Designing a minibinder against an ACT domain-containing protein

The target is an ACT domain-containing protein from the Terrabacteria group of bacteria, and the sequence shown may be one domain of it.

Target: MRDSEYLIVHKSILPPYFEQVIAARELINNQKINICDACKMQSISRSTYYKYKDFIFRPTIDSGNKALFAIKTIDEKGILSSILQIIYDNSGNVISINQDAPIDKSAYITMMIDISDLKIDLESLQKLISFCYGVKSIDIMGVE

The starting binder is a helical protein of 66 residues: RRLRITIAGDPGSPEFRRGLRRMALRIWQELSRSDRRELVEAYRRYKETGDAEAFYRKLQELQDRL

Co-folded model of the target and the binder:
């Protein structure tokens, strides 16, 4: 998301408390530890935590250049076009599409997408498509 | 040149599941249309059952057809 607003910087030149803020966030989110205790465990103030928690992130080690979606839709015209529009609006580029014959009034679409320049994270793109009219389900079957 | 992909580790681990996603994408690119259908069907079964090892075996089978 918003790649033009973020930089990748080696942690050795960052304030050490940036890593502590990230660790505190993980304690809160993953281990359900309250904010006070998480900050104490990481030796940072709550004000430091709140100041930075929404601006610093671990890089995705495998951010991927390609994704493979498996999409189940109702069997109606125009749904694929809507999905494609969402992908293009977010700087995804479709590499290939396979559409199988409908089964039980559902259409099944498999789609490989270049996500190198995607404006949002892949899971956010998945969520946007899942809200599209006629989409019954969407799964990330592959990522590279 | 074509490398055979394998995944080590506990089938229940997040690392194994990430490996499945990478393997599925790489193999899918090389598969025929009919074999791609088989991959998608195996993936649907994996989503329903949670059986990562069965999906891995199917991916290996499809890979061996290449």
């Amino acid at each position: 998301m918003r790649d033009s607003e973020y930089l990748i910087v080696h942690k050795s030149i960052l304030p050490p408390y940036f890593e502590q803020v990230i660790a505190a966030r993980e304690l809160i989110n993953n281990q359900k530890i309250n904010i006070c205790d998480a900050c104490k465990m990481q030796s940072i103030s709550r004000s430091t935590y709140y100041k930075y928690k929404d601006f610093i992130f671990r890089p995705t080690i495998d951010s991927g250049n390609k994704a493979l979606f498996a999409i189940k839709t109702i069997d109606e015209k125009g749904i694929l076009s809507s999905i494609l529009q969402i992908i293009y609006d977010n700087s995804g580029n479709v590499i290939s599409i396979n559409q199988d014959a409908p089964i039980d009034k559902s259409a099944y679409i498999t789609m490989m997408i270049d996500i190198s320049d995607l404006k949002i994270d892949l899971e956010s793109l998945q969520k946007l498509i899942s809200f599209c009219y006629g989409v019954k389900s969407i799964d990330i079957m592959g990522v590279e | 040149r074509r490398l055979r992909i394998t995944i080590a580790g506990d089938p229940g681990s997040p690392e194994f599941r990430r490996g499945l996603r990478r393997m599925a994408l790489r193999i899918w690119q090389e598969l025929s249309r009919s074999d791609r259908r088989e991959l998608v069907e195996a993936y649907r079964r994996y989503k329903e059952t949670g059986d990562a090892e069965a999906f891995y075996r199917k991916l290996q089978e499809l890979q061996d057809r290449l």

The site is a sheet face with its adjoining loops. Target L68, M112 and M141 offer nonpolar surface, bordered by K66, N98, Y108 and the acidic D100, D139 and E144. The binder lays its first two helices across it.

Nothing here is measured: every structure and every verdict on binding comes from a computed prediction. Each round makes swaps in the best binder so far, called the parent.

1. I'm tempted to drop L3→P/A24→I/Y43→W from the panel. Would that mean missing a better binder? No, predicted binding is about the same. Binder I24 settles against target M141, which alanine only grazed, while W43 keeps M141 but loses D139. Position 3 stays off the interface. A few other contacts lapse, so gains and losses may cancel. The starting design remains the parent.

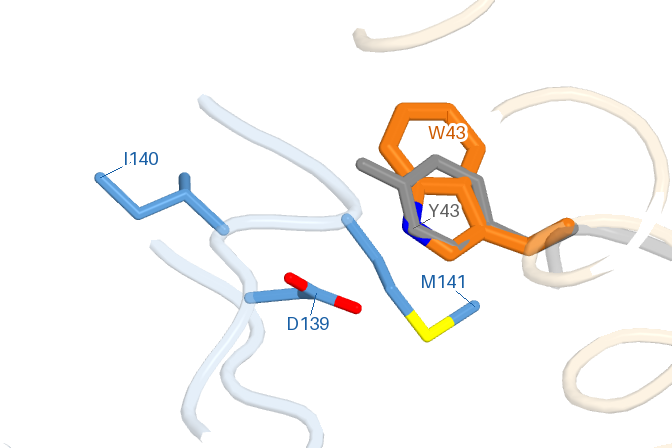
Y43→W beside target D139, I140 and M141, with the old side chain gray, the new one orange and target residues blue. The close-ups each come from a single predicted structure, whose polar contacts are dashed; the discussion ignores those that don't recur across predictions.

2. For predicted binding, is Q29→V/K47→R an upgrade or a downgrade? A downgrade. Valine still touches target M112 but cannot make glutamine's hydrogen bond to K66, and arginine preserves the salt bridge to target D139. Binder R21 also loses its hydrogen bond to the backbone of target I140. The cost may lie in these lost bonds, or in valine's poor fit to a helix.

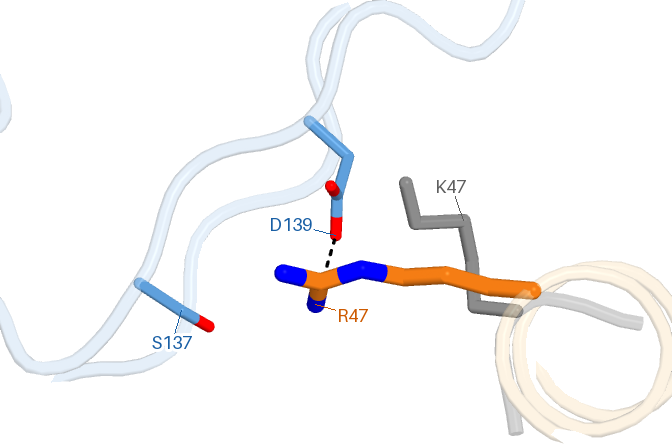
K47→R beside target S137 and D139.

3. Does R36→E/R37→E leave predicted affinity intact? No, it drops sharply, and no reliable pose emerges. In the parent, R36 hydrogen-bonds to target N98 and R37 forms a salt bridge with target D100. Reversing both charges puts acids near an acid, which probably causes repulsion.

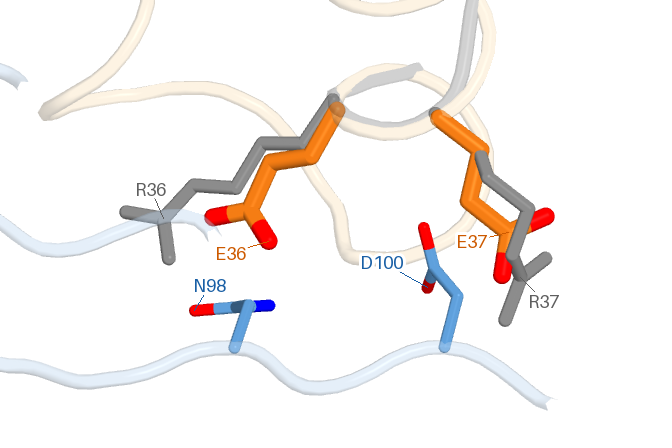
R36→E/R37→E laid onto the parent's pose, near target N98 and D100.

4. What verdict describes the predicted effect of R21→Y/R22→F/R33→Y? Decline. The binder docks differently. Y21 hydrogen-bonds to the backbone of target S63 and K66, replacing arginine's bonds to I140 and V143. F22 only brushes the target, while Y33 finds target D100 and the strand from Y108 to T110. New contacts need not make up for leaving the original pose.

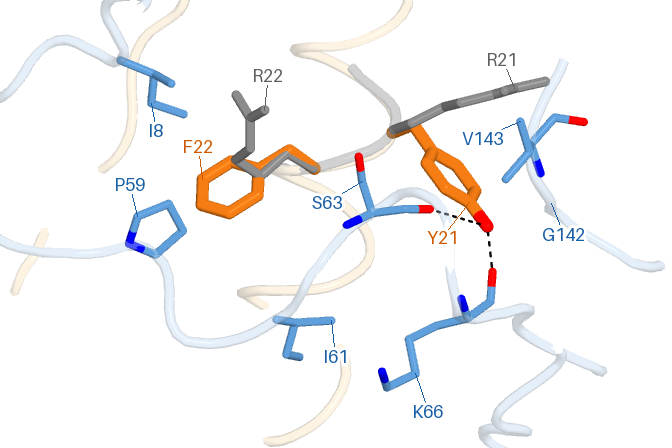
R21→Y/R22→F near target I61, S63, K66 and V143, with the old binder laid onto the new pose.

5. Would dropping A24→I/Q29→L mean missing a better binder? Yes, keep it; it is predicted to bind better and becomes the parent. I24 again meets target M141, and L29 rests on target M112 while giving up the bond to K66. Two methionines plausibly welcome the added hydrocarbon, though neither swap is isolated. Evidently the K66 bond is dispensable, so its loss alone is unlikely to explain round 2.

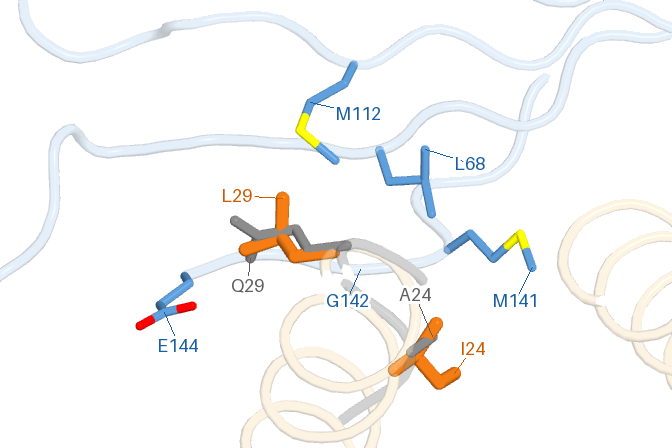
A24→I/Q29→L near target L68, M112 and M141, with the old binder laid onto the new pose.

6. Is R33→K/K47→F an upgrade or a downgrade? A predicted downgrade. K33 loses arginine's faint touch on target N98, while F47 lies against target S137 and D139, where lysine now made little contact. Binder Y43 even gains a hydrogen bond to D139, and E48 a salt bridge to target K72. The contacts don't explain this decline.

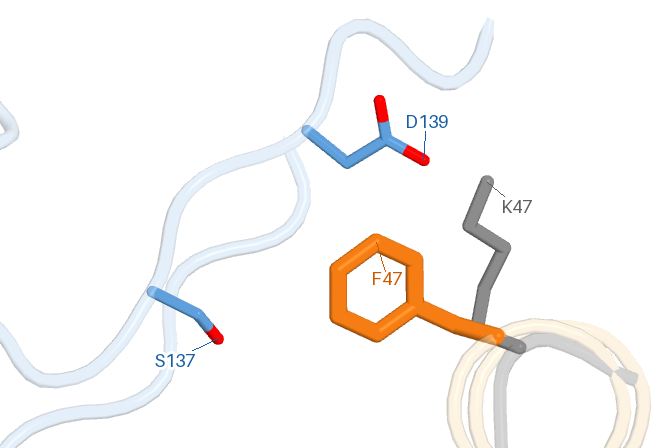
K47→F beside target S137 and D139.

7. Does predicted affinity survive R26→N/L29→N/Y43→E? No, it falls steeply, and the model cannot place the binder with confidence. The swaps remove the salt bridge to target E144, offer target M112 a polar amide, and replace a ring on target M141 with an acid beside D139. Any of these could hurt.

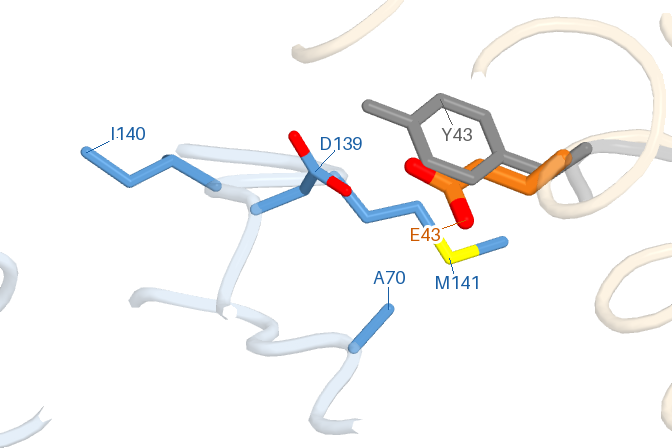
Y43→E laid onto the parent's pose, near target A70, D139 and M141.

8. What is expected of binding with R21→F/I24→L/R44→N? Collapse. There is no trustworthy pose to inspect. Phenylalanine cannot repeat R21's side-chain hydrogen bond to the backbone of target I140, leucine changes the shape facing target M141, and asparagine is probably too short to reach target Y108 as R44 does.

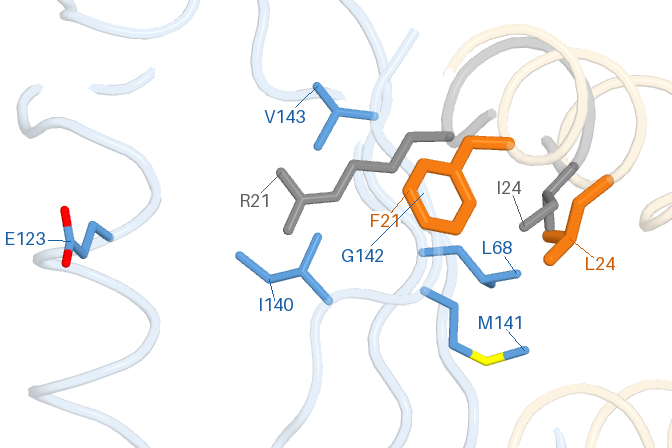
R21→F/I24→L near target L68, I140, M141 and V143.

9. Suppose I drop L25→R/R26→I/R44→L. Am I missing a better binder? No, drop it; predicted binding is far weaker. L25 nestled among target K66, A67, M112 and G142 to E144, and arginine there brings a positive charge close to K66. I26 trades the E144 salt bridge for contact with target I61, while L44 keeps target Y108 and adds I103. The pose shifts, perhaps to ease the charge clash.

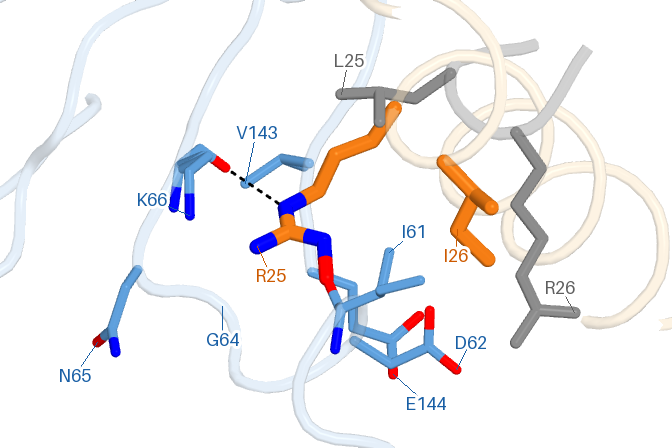
L25→R/R26→I near target I61, K66, V143 and E144.

10. Is L25→Q/L39→M an upgrade or a downgrade? A large predicted downgrade, with no dependable pose. Glutamine puts a polar group into leucine's snug seat by target A67 and M112, while methionine replaces the leucine on target M141 with a more flexible chain. Together with round 9, this suggests that position 25 should stay nonpolar, though it never changes alone.

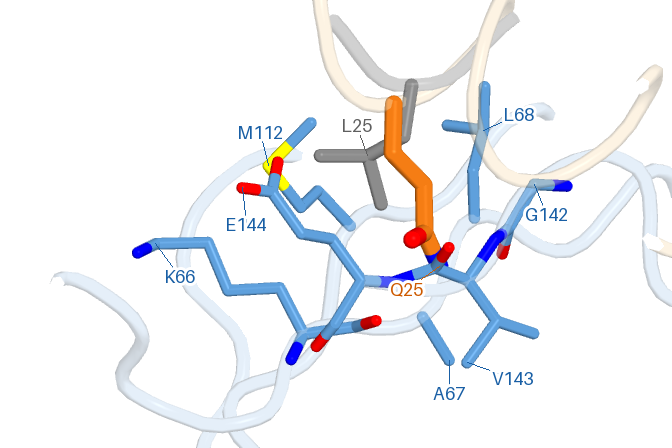
L25→Q laid onto the parent's pose, near target K66, A67, M112 and V143.

11. Does I24→A/W28→F/V40→I leave affinity intact? No, it is predicted to plunge, and the docking becomes uncertain. W28 spans target L68, T110 and M112, and a smaller ring probably covers less. Alanine withdraws bulk from target M141, while isoleucine adds it where valine only skimmed T110 and M141. The starting design docked with A24, so suspicion falls mainly on the other two swaps.

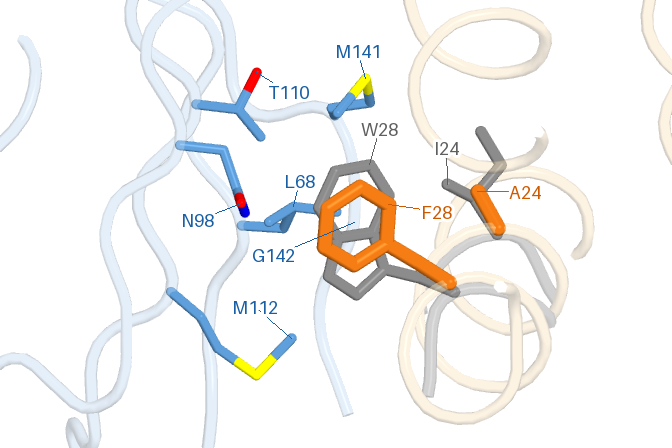
W28→F/I24→A near target L68, T110, M112 and M141.

12. What is the predicted consequence of R33→L/Y43→W? None. L33 brushes target N98 much as arginine did, and W43 again holds target M141 while letting go of D139. Position 33 apparently needs no charge, and either ring seems to serve at 43. The parent from round 5 stays.

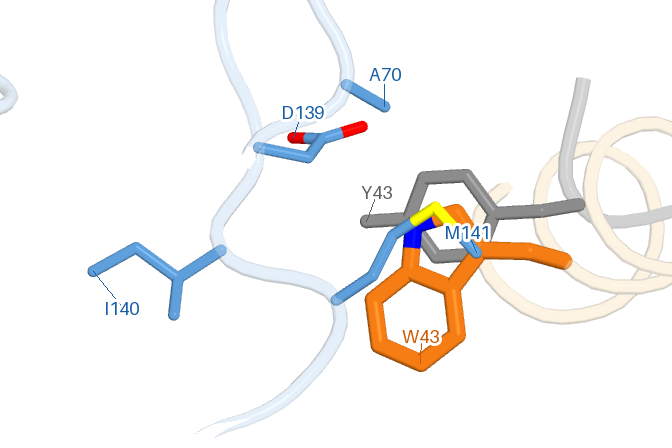
Y43→W beside target A70, D139 and M141.

13. Would I lose a better binder by dropping R22→L/I24→L/L39→F? No, computed binding is much worse, with no credible pose. R22 only grazed target V143, but I24 and L39 both press on target M141. All the new side chains are nonpolar, so the trouble may be shape: a moved branch and a rigid ring could crowd that methionine.

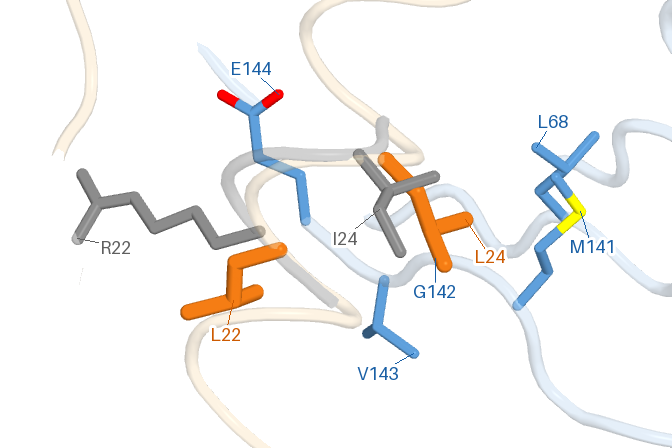
R22→L/I24→L laid onto the parent's pose, near target L68, M141 and V143.

14. Is R33→Q/V40→S/F55→L an upgrade or a downgrade? A predicted upgrade, and the new parent. Q33 hydrogen-bonds to target N98, S40 lightly touches target D100, T110 and M141, and position 55 in the third helix remains off the interface. Binder W28 now also reaches N98 and M141, and R44 gains a salt bridge to D100. The smaller residue at 40 may let the helices seat more closely, but the three swaps share the credit.

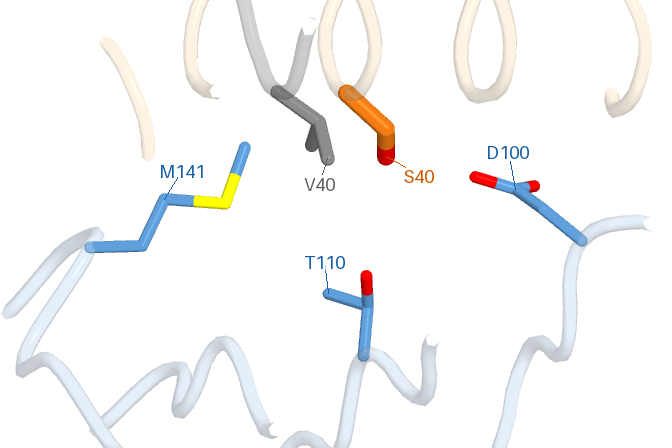
V40→S beside target D100, T110 and M141.

15. Does R21→N/L29→Y/Y43→W leave predicted affinity intact? No, it drops heavily, and no pose is convincing. Asparagine probably lacks arginine's reach to the backbone of target I140, and tyrosine may be too bulky against target M112. W43, facing target M141, has been tolerated twice and is the least likely cause.

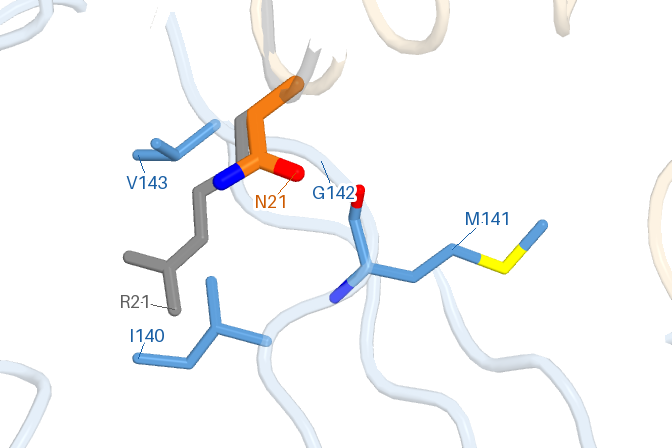
R21→N laid onto the parent's pose, near target I140 to V143.

16. Which verdict sums up the predicted effect of I5→P/Y43→W/K47→L? Improvement. This variant becomes the parent. W43 concentrates on target M141, giving up A70 and D139, and L47 lies against target D139 without lysine's salt bridge. P5 sits in a loop with no lasting target contact. In the first helix, R21, R22 and L29 gain target M141, E144 and I95 respectively. Better overall seating may outweigh the lost charge pair.

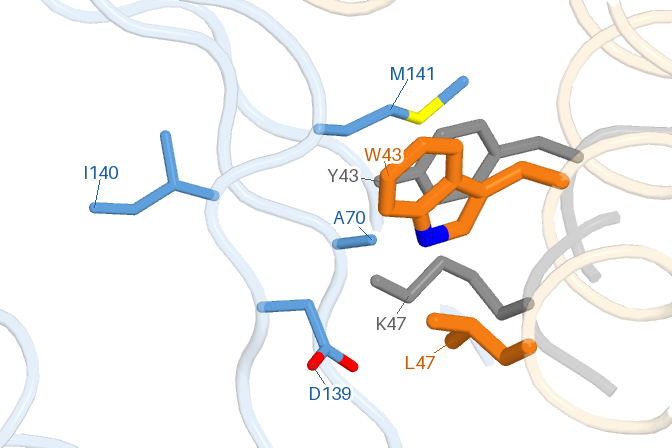
Y43→W/K47→L beside target A70, D139 and M141.

17. I'm tempted to drop Q33→Y/R36→T/W43→Y. Would that mean missing a better binder? No, predicted binding declines steeply. Y33 leans on target N98, but the short T36 loses arginine's hydrogen bond to it. Y43 regains target A70 and D139, hydrogen-bonding to the latter, while the recent gains of R22 and L29 disappear. Tyrosine served at 43 in earlier parents, so the changes around N98 are likelier causes.

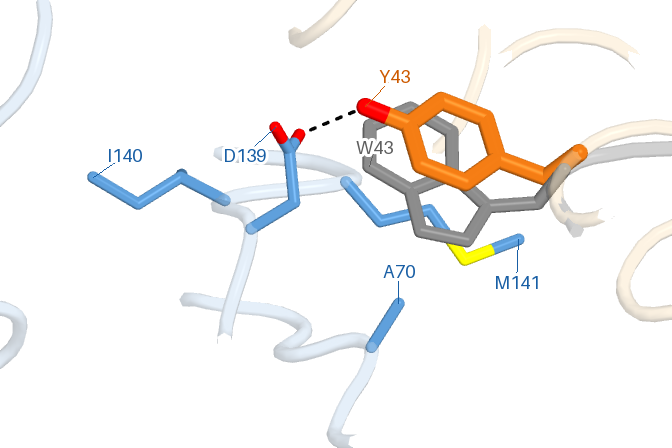
W43→Y near target A70, D139 and M141, with the old binder laid onto the new pose.

The best design comes from round 16. It carries I5→P/A24→I/Q29→L/R33→Q/V40→S/Y43→W/K47→L/F55→L, has a confidently modelled interface, and is predicted to bind far better than the start.

Final binder: RRLRPTIAGDPGSPEFRRGLRRMILRIWLELSQSDRRELSEAWRRYLETGDAEALYRKLQELQDRL

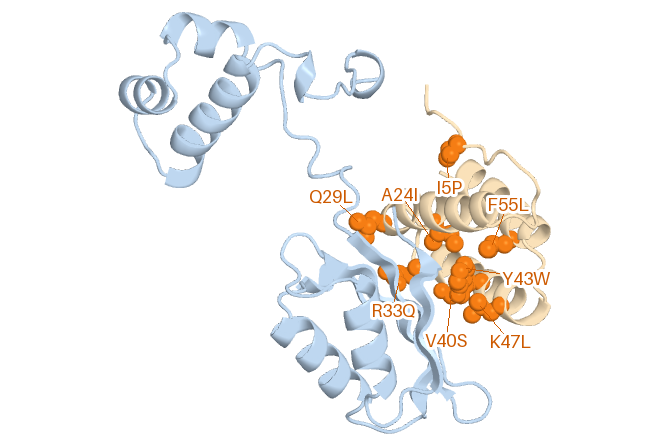
The whole final complex, with the target pale blue, the binder pale orange and side chains that differ from the start as orange spheres.

The predictions favor a closely fitted nonpolar center. Binder I24, L39 and an aromatic ring at 43 gather around target M141, W28 spans target L68, T110 and M112, L29 covers target I95 and M112, and L25 sits between target K66 and the stretch from G142 to E144.

Around that center, they favor arginines: R21 for the backbone of target I140, R26 for E144, R36 for N98, and R37 and R44 for D100. A small residue at 40 appears helpful, and position 47 needs no salt bridge.

Since swaps always come in groups, the cautions are inferences too. The predictions argue against acids facing target D100 or D139, polar or charged residues at binder position 25, a smaller ring at 28, replacing R21, and reshaping the branched side chains that meet target M141.